The starting design is a nanobody that sits against a largely helical face of Spiroplasma DNA-directed RNA polymerase subunit delta, using all three CDR loops and some framework.

Target: MQNETLIEIAYSFLCKKEKSSFNEIWTHVKKQCNISKENEEKFAGELYTGMILNANFFLKNDKFWYKRSEVSLEEIKEQLTRVEIPSNKEDE

Starting nanobody: QVQLQESGGGLVEAGGSLRLSCLGSGLIFDNSAIGWFRQAPGKEREFVASIGLISGNTNYADSVKGRFTISRDNAKNTVYLQMSSLKPEDTAVYYCAGVDRSFNIVWGQGTQVTVSS

Modelled complex:
């Protein structure tokens, strides 16, 4: 295994851009890590959920990933409210 | 439905150790990541550590590298945060976090960690 984690590789790639789709990030990470085709779905899922949890990433409504530091607090709050997660399982 | 429950917090002297546990229920973790966050009084919740459940990759905030270790026990559906060399600035409510099938963050209830000098 290489020294960098999937998340570290993804973030380094994103830092070179204003924004990136997940597919672009994944394509880069997959190449860097030489991930076999049989494991692609599992690692892509792990990366995606890890990006959601990571403080440096933010997914906007346009389906592009941005560096969290470059997204205003107002936009973060507005987008979280607009996802219609009022308290819990409203959509269940 | 993903549900998370933290335990293991408490009062500890500086330099001491604690192990936090995050018990998951209803989890489909094989292709997911789990994280620990913390929130000190009057401050924003901040990332502490995460673990990828497929790769075993761990990621740590710079402030805890070398002192904290995140790990998982798949048989128990539990993720641990081993905290060592604790400092007063580590005082916070610690939350574990997962991601549900709708890609929303699911938070545990939080566990208080207080480090006295």
């Amino acid at each position: 295994m290489q020294n960098e984690t999937l998340i570290e590789i993804a973030y380094s790639f994103l830092c070179k851009k204003e924004k990136s789709s997940f597919n672009e990030i994944w394509t880069h990470v997959k190449k860097q890590c030489n991930i076999s085709k049989e494991n692609e779905e599992k690692f892509a899922g792990e990366l995606y959920t890890g990006m959601i949890l990571n403080a440096n990433f933010f997914l906007k409504n346009d389906k592009f990933w941005y560096k969290r530091s470059e997204v205003s607090l107002e936009e973060i709050k507005e987008q979280l409210t607009r996802v219609e997660i009022p308290s819990n399982k409203e959509d269940e | 439905q993903v549900q998370l429950q933290e335990s293991g917090g408490g009062l500890v002297e500086a330099g001491g150790s604690l192990r936090l546990s995050c018990l998951g229920s209803g989890l489909i973790f094989d292709n997911s990541a789990i994280g620990w966050f913390r929130q000190a009084p009057g401050k924003e919740r901040e990332f502490v550590a995460s673990i990828g459940l497929i790769s075993g990759n761990t990621n740590y905030a710079d402030s805890v590298k070398g002192r904290f270790t995140i790990s998982r026990d798949n048989a128990k559906n539990t993720v641990y945060l081993q905290m060592s060399s604790l400092k007063p600035e580590d005082t916070a409510v610690y939350y574990c976090a997962g991601v549900d099938r709708s890609f929303n963050i699911v938070w545990g209830q939080g566990t208080q960690v207080t480090v006295s000098s």

Numbering is sequential along each chain, not by antibody convention. CDR1 lies against target Lys42, Glu46 and Thr49. CDR2 hydrogen-bonds to target Glu46, Thr5 and Leu6, while CDR3 covers target Tyr48, Thr49, Ile52 and Leu53. All structures and binding effects here are computed, and none has been measured. Substitutions are always in the binder, and each step builds on the best design so far, called the reference.

Does G52E with G98S improve binding, or is it a liability? It is predicted to be a serious liability. These glycines graze target Glu46 and Leu53, respectively, and the variant has no reliable pose. Crowding or repulsion from Glu46 may contribute.

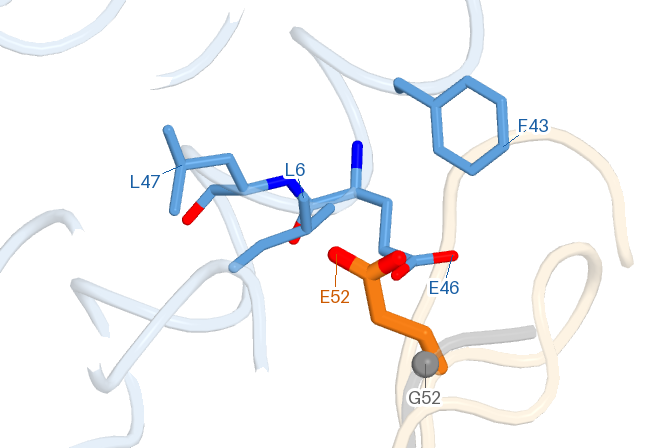
G52E laid onto the reference pose, with the old residue gray, the new orange, and target Leu6, Phe43, Glu46 and Leu47 blue. These views use one predicted model apiece and draw its polar contacts as dashes; some don't hold up in repeat predictions, and the text doesn't count them.

What would you expect I54S with T58A to do to binding strength? Probably strengthen it, and this variant becomes the reference. Binder Ile54 rests against target Lys42, Phe43 and Glu46; serine keeps the Phe43 contact and the backbone hydrogen bond to Glu46. Position 58 only brushes target Thr5 either way. A small polar residue may suit these charged surroundings, but neither substitution is tested alone.

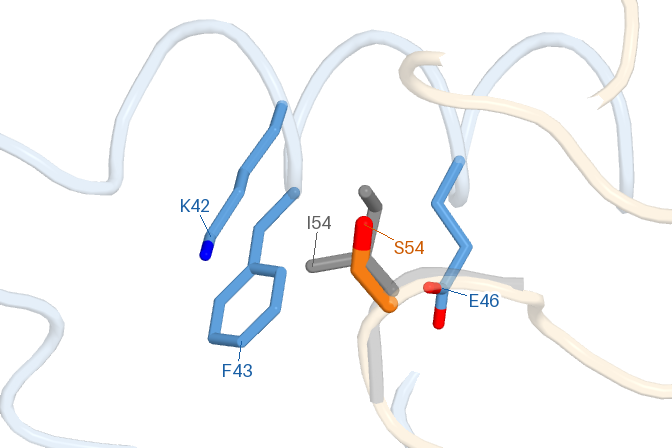
I54S beside target Lys42, Phe43 and Glu46.

Where does the N31K and F103W variant stand relative to the reference? Far behind in predicted binding, with no dependable pose. Binder Asn31 leans on target Lys42 and bonds backbone to backbone with Glu46, while binder Phe103 meets target Tyr48 and Ile52. Lysine might repel Lys42, or tryptophan might be too bulky.

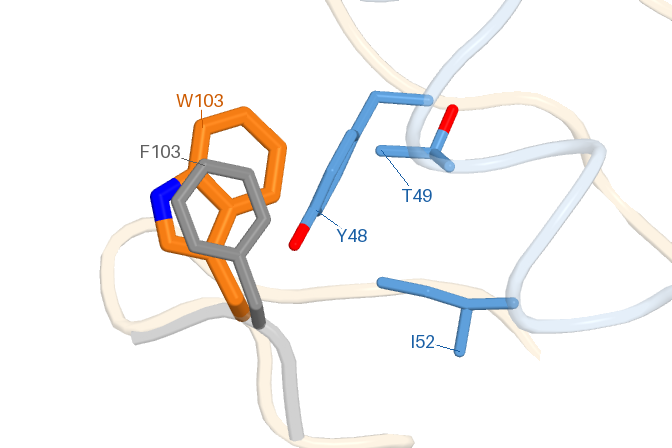
F103W laid onto the reference pose, near target Tyr48, Thr49 and Ile52.

Does I34Y with N57S reduce binding? Yes, modeled binding drops sharply, and the variant's placement is uncertain. Binder Ile34 scarcely reaches target Leu53, so tyrosine may instead disturb the nanobody's own packing. Binder Asn57 touches target Thr5 and hydrogen-bonds to the Leu6 backbone, which serine may be too short to reach.

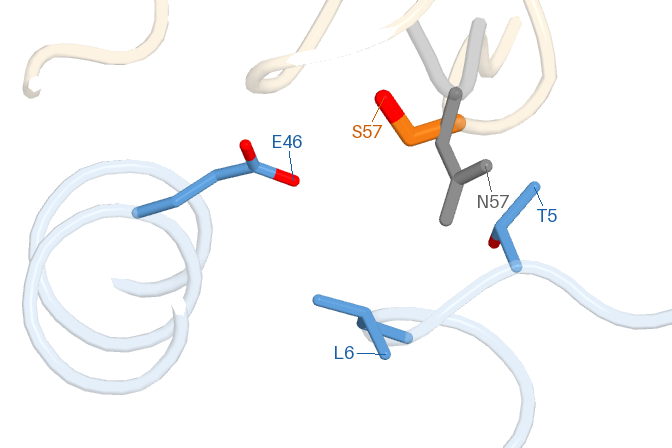
N57S overlaid on the reference pose, near target Thr5, Leu6 and Glu46.

Is A33N with G35L tolerated without loss of affinity? No, a large loss is predicted. The backbone of binder Ala33 hydrogen-bonds to target Thr49, and binder Gly35 skims target Leu53. No convincing pose emerges, perhaps because larger side chains push CDR1 off the helix.

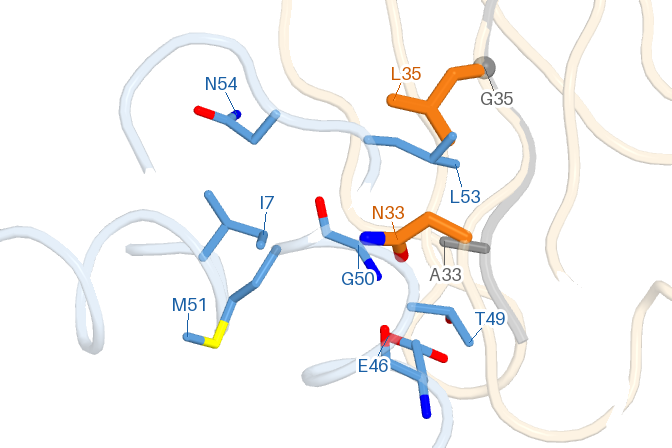
A33N and G35L laid onto the reference pose, near target Thr49, Gly50 and Leu53.

Does G52Y with L53F give better affinity than the reference has? No, computed affinity is much poorer. Binder Gly52 and Leu53 both lightly touch target Glu46. Aromatic rings may not fit here, though without a trustworthy pose that remains an inference.

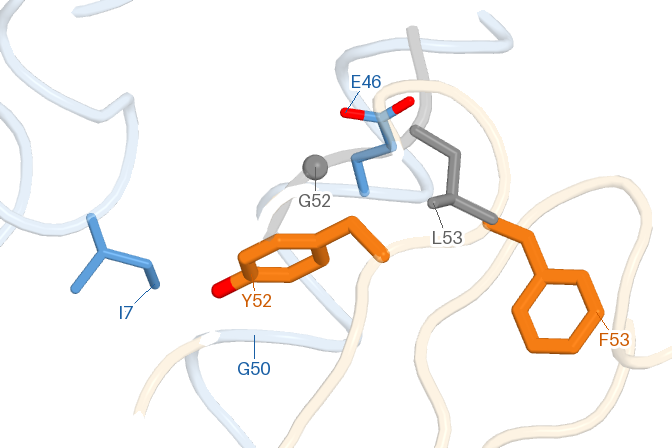
G52Y and L53F with target Ile7, Glu46 and Gly50.

Does F103Y with N104I improve binding, or is it a liability? It improves predicted binding, and both substitutions carry forward. Tyr103 keeps phenylalanine's contacts with target Tyr48 and Ile52 and adds Thr49. Binder Asn104 has no steady partner, whereas isoleucine meets target Pro86. Framework Phe47 also gains contact with target Ala55. Broader packing plausibly helps, though the credit cannot be divided.

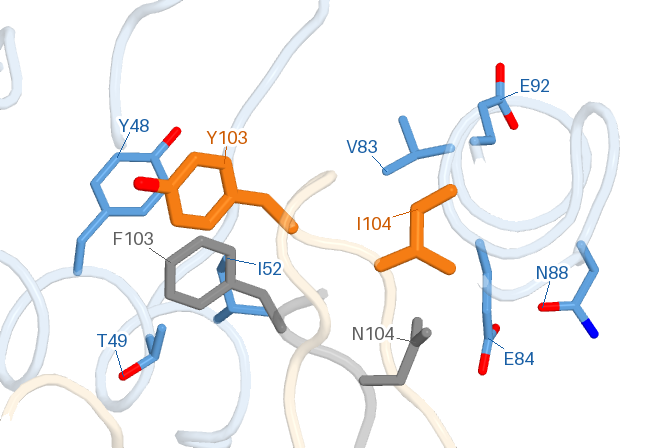
F103Y and N104I with target Tyr48, Thr49, Ile52, Val83 and Glu84.

What would you expect D30G with S54G to do to binding? Probably weaken it greatly. In the reference, both binder residues touch target Lys42, and Ser54 also meets target Phe43 and bonds through its backbone to Glu46. The variant finds no clear pose; glycines may loosen the loops, and any attraction between Asp30 and Lys42 would vanish.

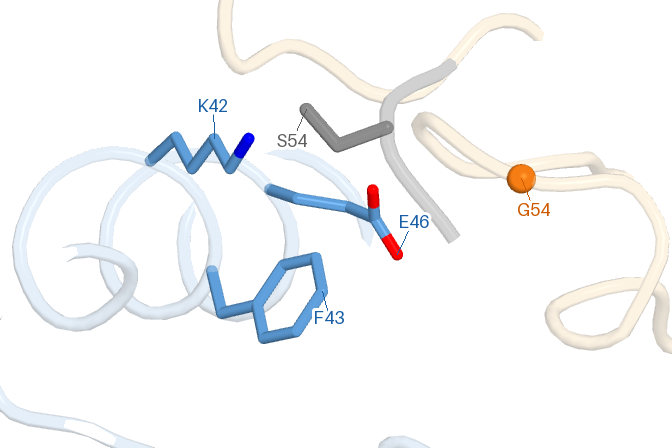
S54G laid onto the reference pose, near target Lys42, Phe43 and Glu46.

Where does I34V with G98A stand against the reference? It is predicted to fall far behind, without a reliable pose. Both original residues only graze target Leu53, so the contacts do not explain why such modest changes cost so much.

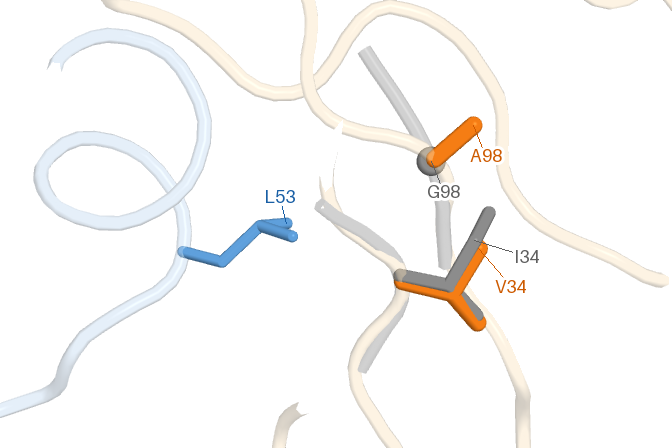
I34V and G98A overlaid on the reference pose, beside target Leu53.

Does A33Q with A58Y reduce binding? Yes, predicted binding falls steeply, and no pose is convincing. Glutamine could crowd the backbone hydrogen bond from binder Ala33 to target Thr49, as suspected for asparagine. Binder Ala58 hardly meets target Thr5, but tyrosine there may also contribute.

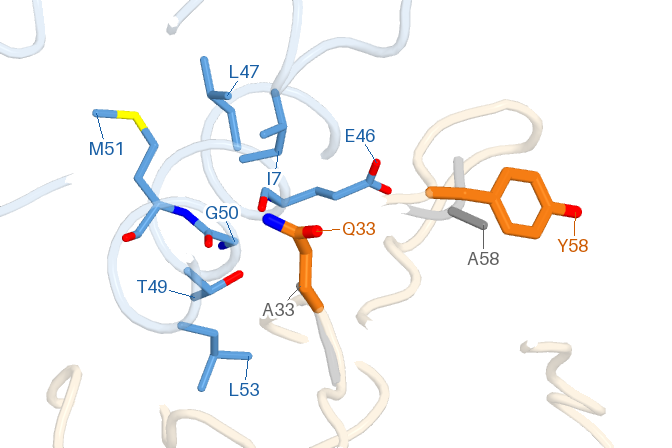
A33Q and A58Y laid onto the reference pose, near target Ile7, Glu46, Thr49 and Gly50.

Is G52Y with A58N tolerated without loss of affinity? No, much of the computed affinity is lost, along with any clear placement. The original residues make only glancing contact, with target Glu46 and Thr5 respectively. Another loss involving binder Gly52 suggests there is little room there.

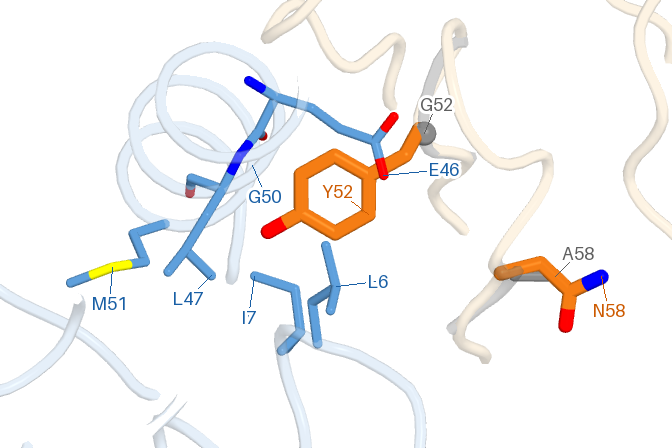
G52Y and A58N overlaid on the reference pose, near target Leu6, Ile7, Glu46 and Leu47.

Does A97K with G98V give better affinity than the reference? No, expected affinity is far poorer, and the pose is unresolved. Both small residues sit at the base of CDR3, just reaching target Leu53. Larger ones might distort the loop's footing.

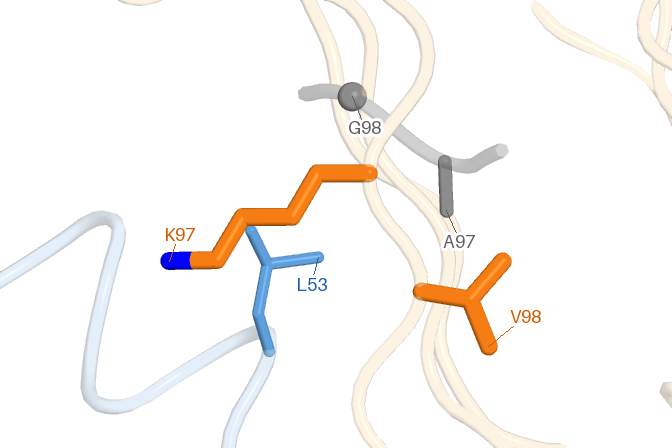
A97K and G98V beside target Leu53.

Does V99L with Y103N help binding, or is it a liability? It is a major predicted liability, and the binder sits differently. Val99 lies against target Thr49, Ile52 and Leu53, whereas leucine meets Ile7, Leu53 and Asn54. Asn103 trades tyrosine's packing against target Tyr48, Thr49 and Ile52 for faint contact with Ile7, Glu8 and Asn54. Losing the ring may remove an anchor, though leucine could share the blame.

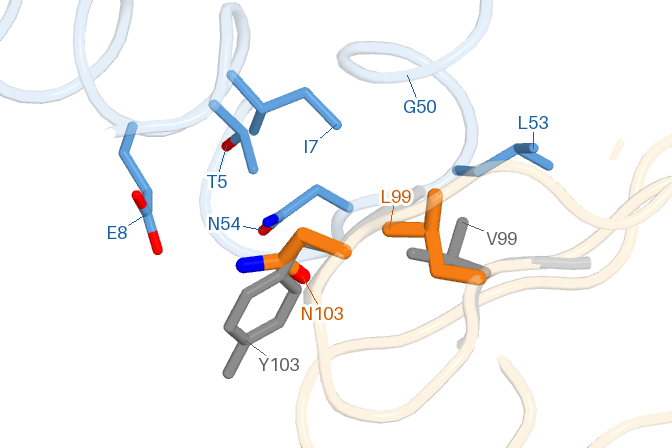
V99L and Y103N, with the old binder laid onto the new pose, near target Ile7, Glu8, Leu53 and Asn54.

What would you expect from A97Y with Y103F? Probably much weaker binding, with no dependable pose. Binder Tyr103 covers target Tyr48, Thr49 and Ile52, but phenylalanine serves there in earlier references. Suspicion therefore leans toward the bulky replacement for Ala97, which only brushes target Leu53.

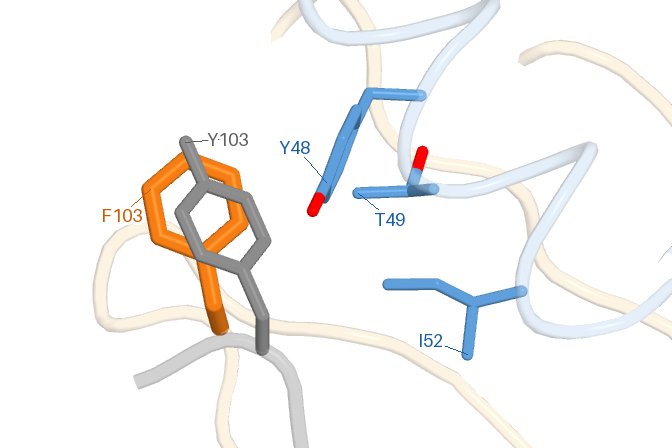
Y103F laid onto the reference pose, near target Tyr48, Thr49 and Ile52.

Where does S55T with N57D stand relative to the reference? Ahead in predicted binding, so it becomes the reference. Thr55 keeps serine's hydrogen bonds to target Glu46 and, with an extra methyl group, now nestles against Leu6, Phe43 and Glu46. Asp57 preserves asparagine's contact with target Thr5 and bond to the Leu6 backbone, but brings a like charge near Glu46. Binder Ile105 also gains contact with target Glu84. The added packing may outweigh the repulsion, though neither substitution is isolated.

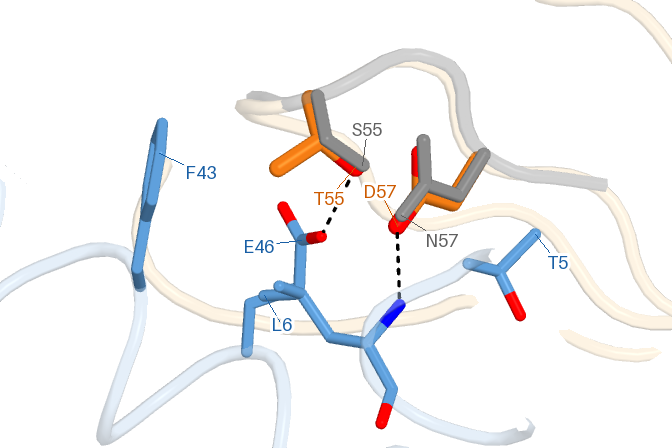
S55T and N57D with target Thr5, Leu6, Phe43 and Glu46.

Does S32Y with G35L reduce binding? Yes, modeled binding is greatly reduced, and placement becomes uncertain. Binder Ser32 skims target Glu46 and Thr49, as binder Gly35 does target Leu53. Added bulk may again keep CDR1 from lying close.

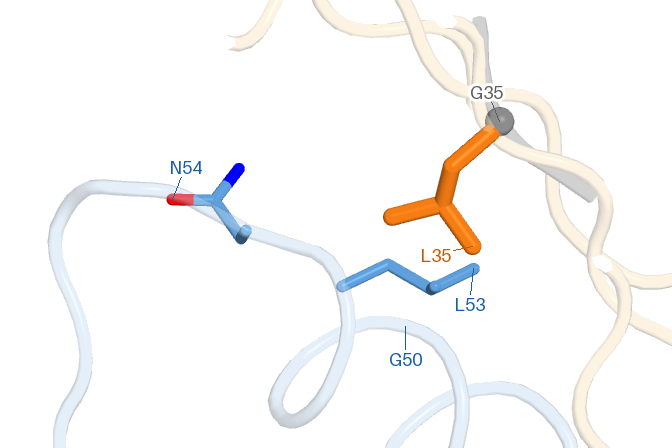
G35L overlaid on the reference pose, near target Gly50, Leu53 and Asn54.

Is G52D with N59I tolerated without loss of affinity? No, the predicted loss is large, with no reliable pose. Aspartate puts bulk and negative charge where glycine grazes target Glu46. Binder Asn59 rests against target Thr5 and Ile7 and hydrogen-bonds to Thr5, a bond isoleucine's side chain cannot make. Either change could be responsible.

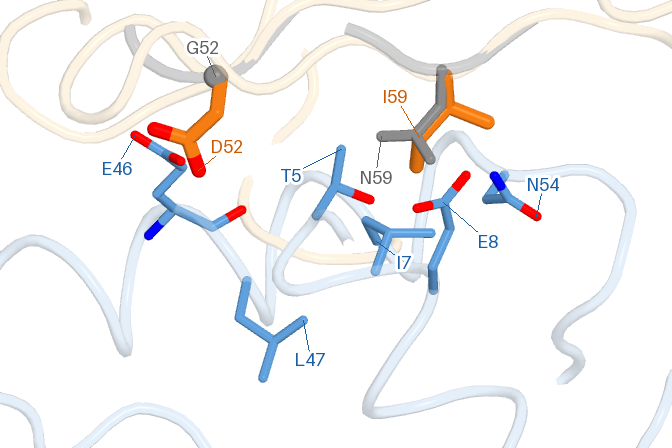
N59I and G52D laid onto the reference pose, near target Thr5, Ile7 and Glu46.

The best design carries I54S, S55T, N57D, T58A, F103Y and N104I. It is predicted to bind far better than the start, with a confidently modeled interface.

Final nanobody: QVQLQESGGGLVEAGGSLRLSCLGSGLIFDNSAIGWFRQAPGKEREFVASIGLSTGDANYADSVKGRFTISRDNAKNTVYLQMSSLKPEDTAVYYCAGVDRSYIIVWGQGTQVTVSS

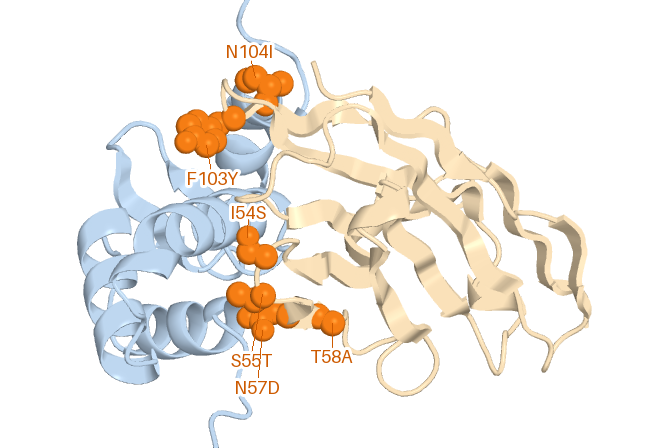
The final complex, with the target pale blue, the binder pale orange and side chains that differ from the start as orange spheres.

The predictions favor a binder that surrounds target Glu46 with hydrogen bonds, here from binder Asn31, Leu53, Ser54 and Thr55, largely through the backbone. Small hydroxyl-bearing side chains suit positions 54 and 55, while polar Asp57 and Asn59 bond to target Leu6 and Thr5. Along target Tyr48, Thr49, Ile52 and Leu53, the favored arrangement is an aromatic residue at binder position 103, with hydrophobic Val99 and Ile105 and framework Phe37 and Phe47. Binder Ile105 also reaches target Val83 and, with Trp107, Glu84.

The predictions also favor leaving binder Ala33, Gly35, Gly52, Ala97 and Gly98 small and Ile34 unchanged. They argue against adding bulk at those small sites, stripping loop contacts down to glycine, or removing the ring at 103. Because every substitution comes paired with another, each of these preferences remains an inference.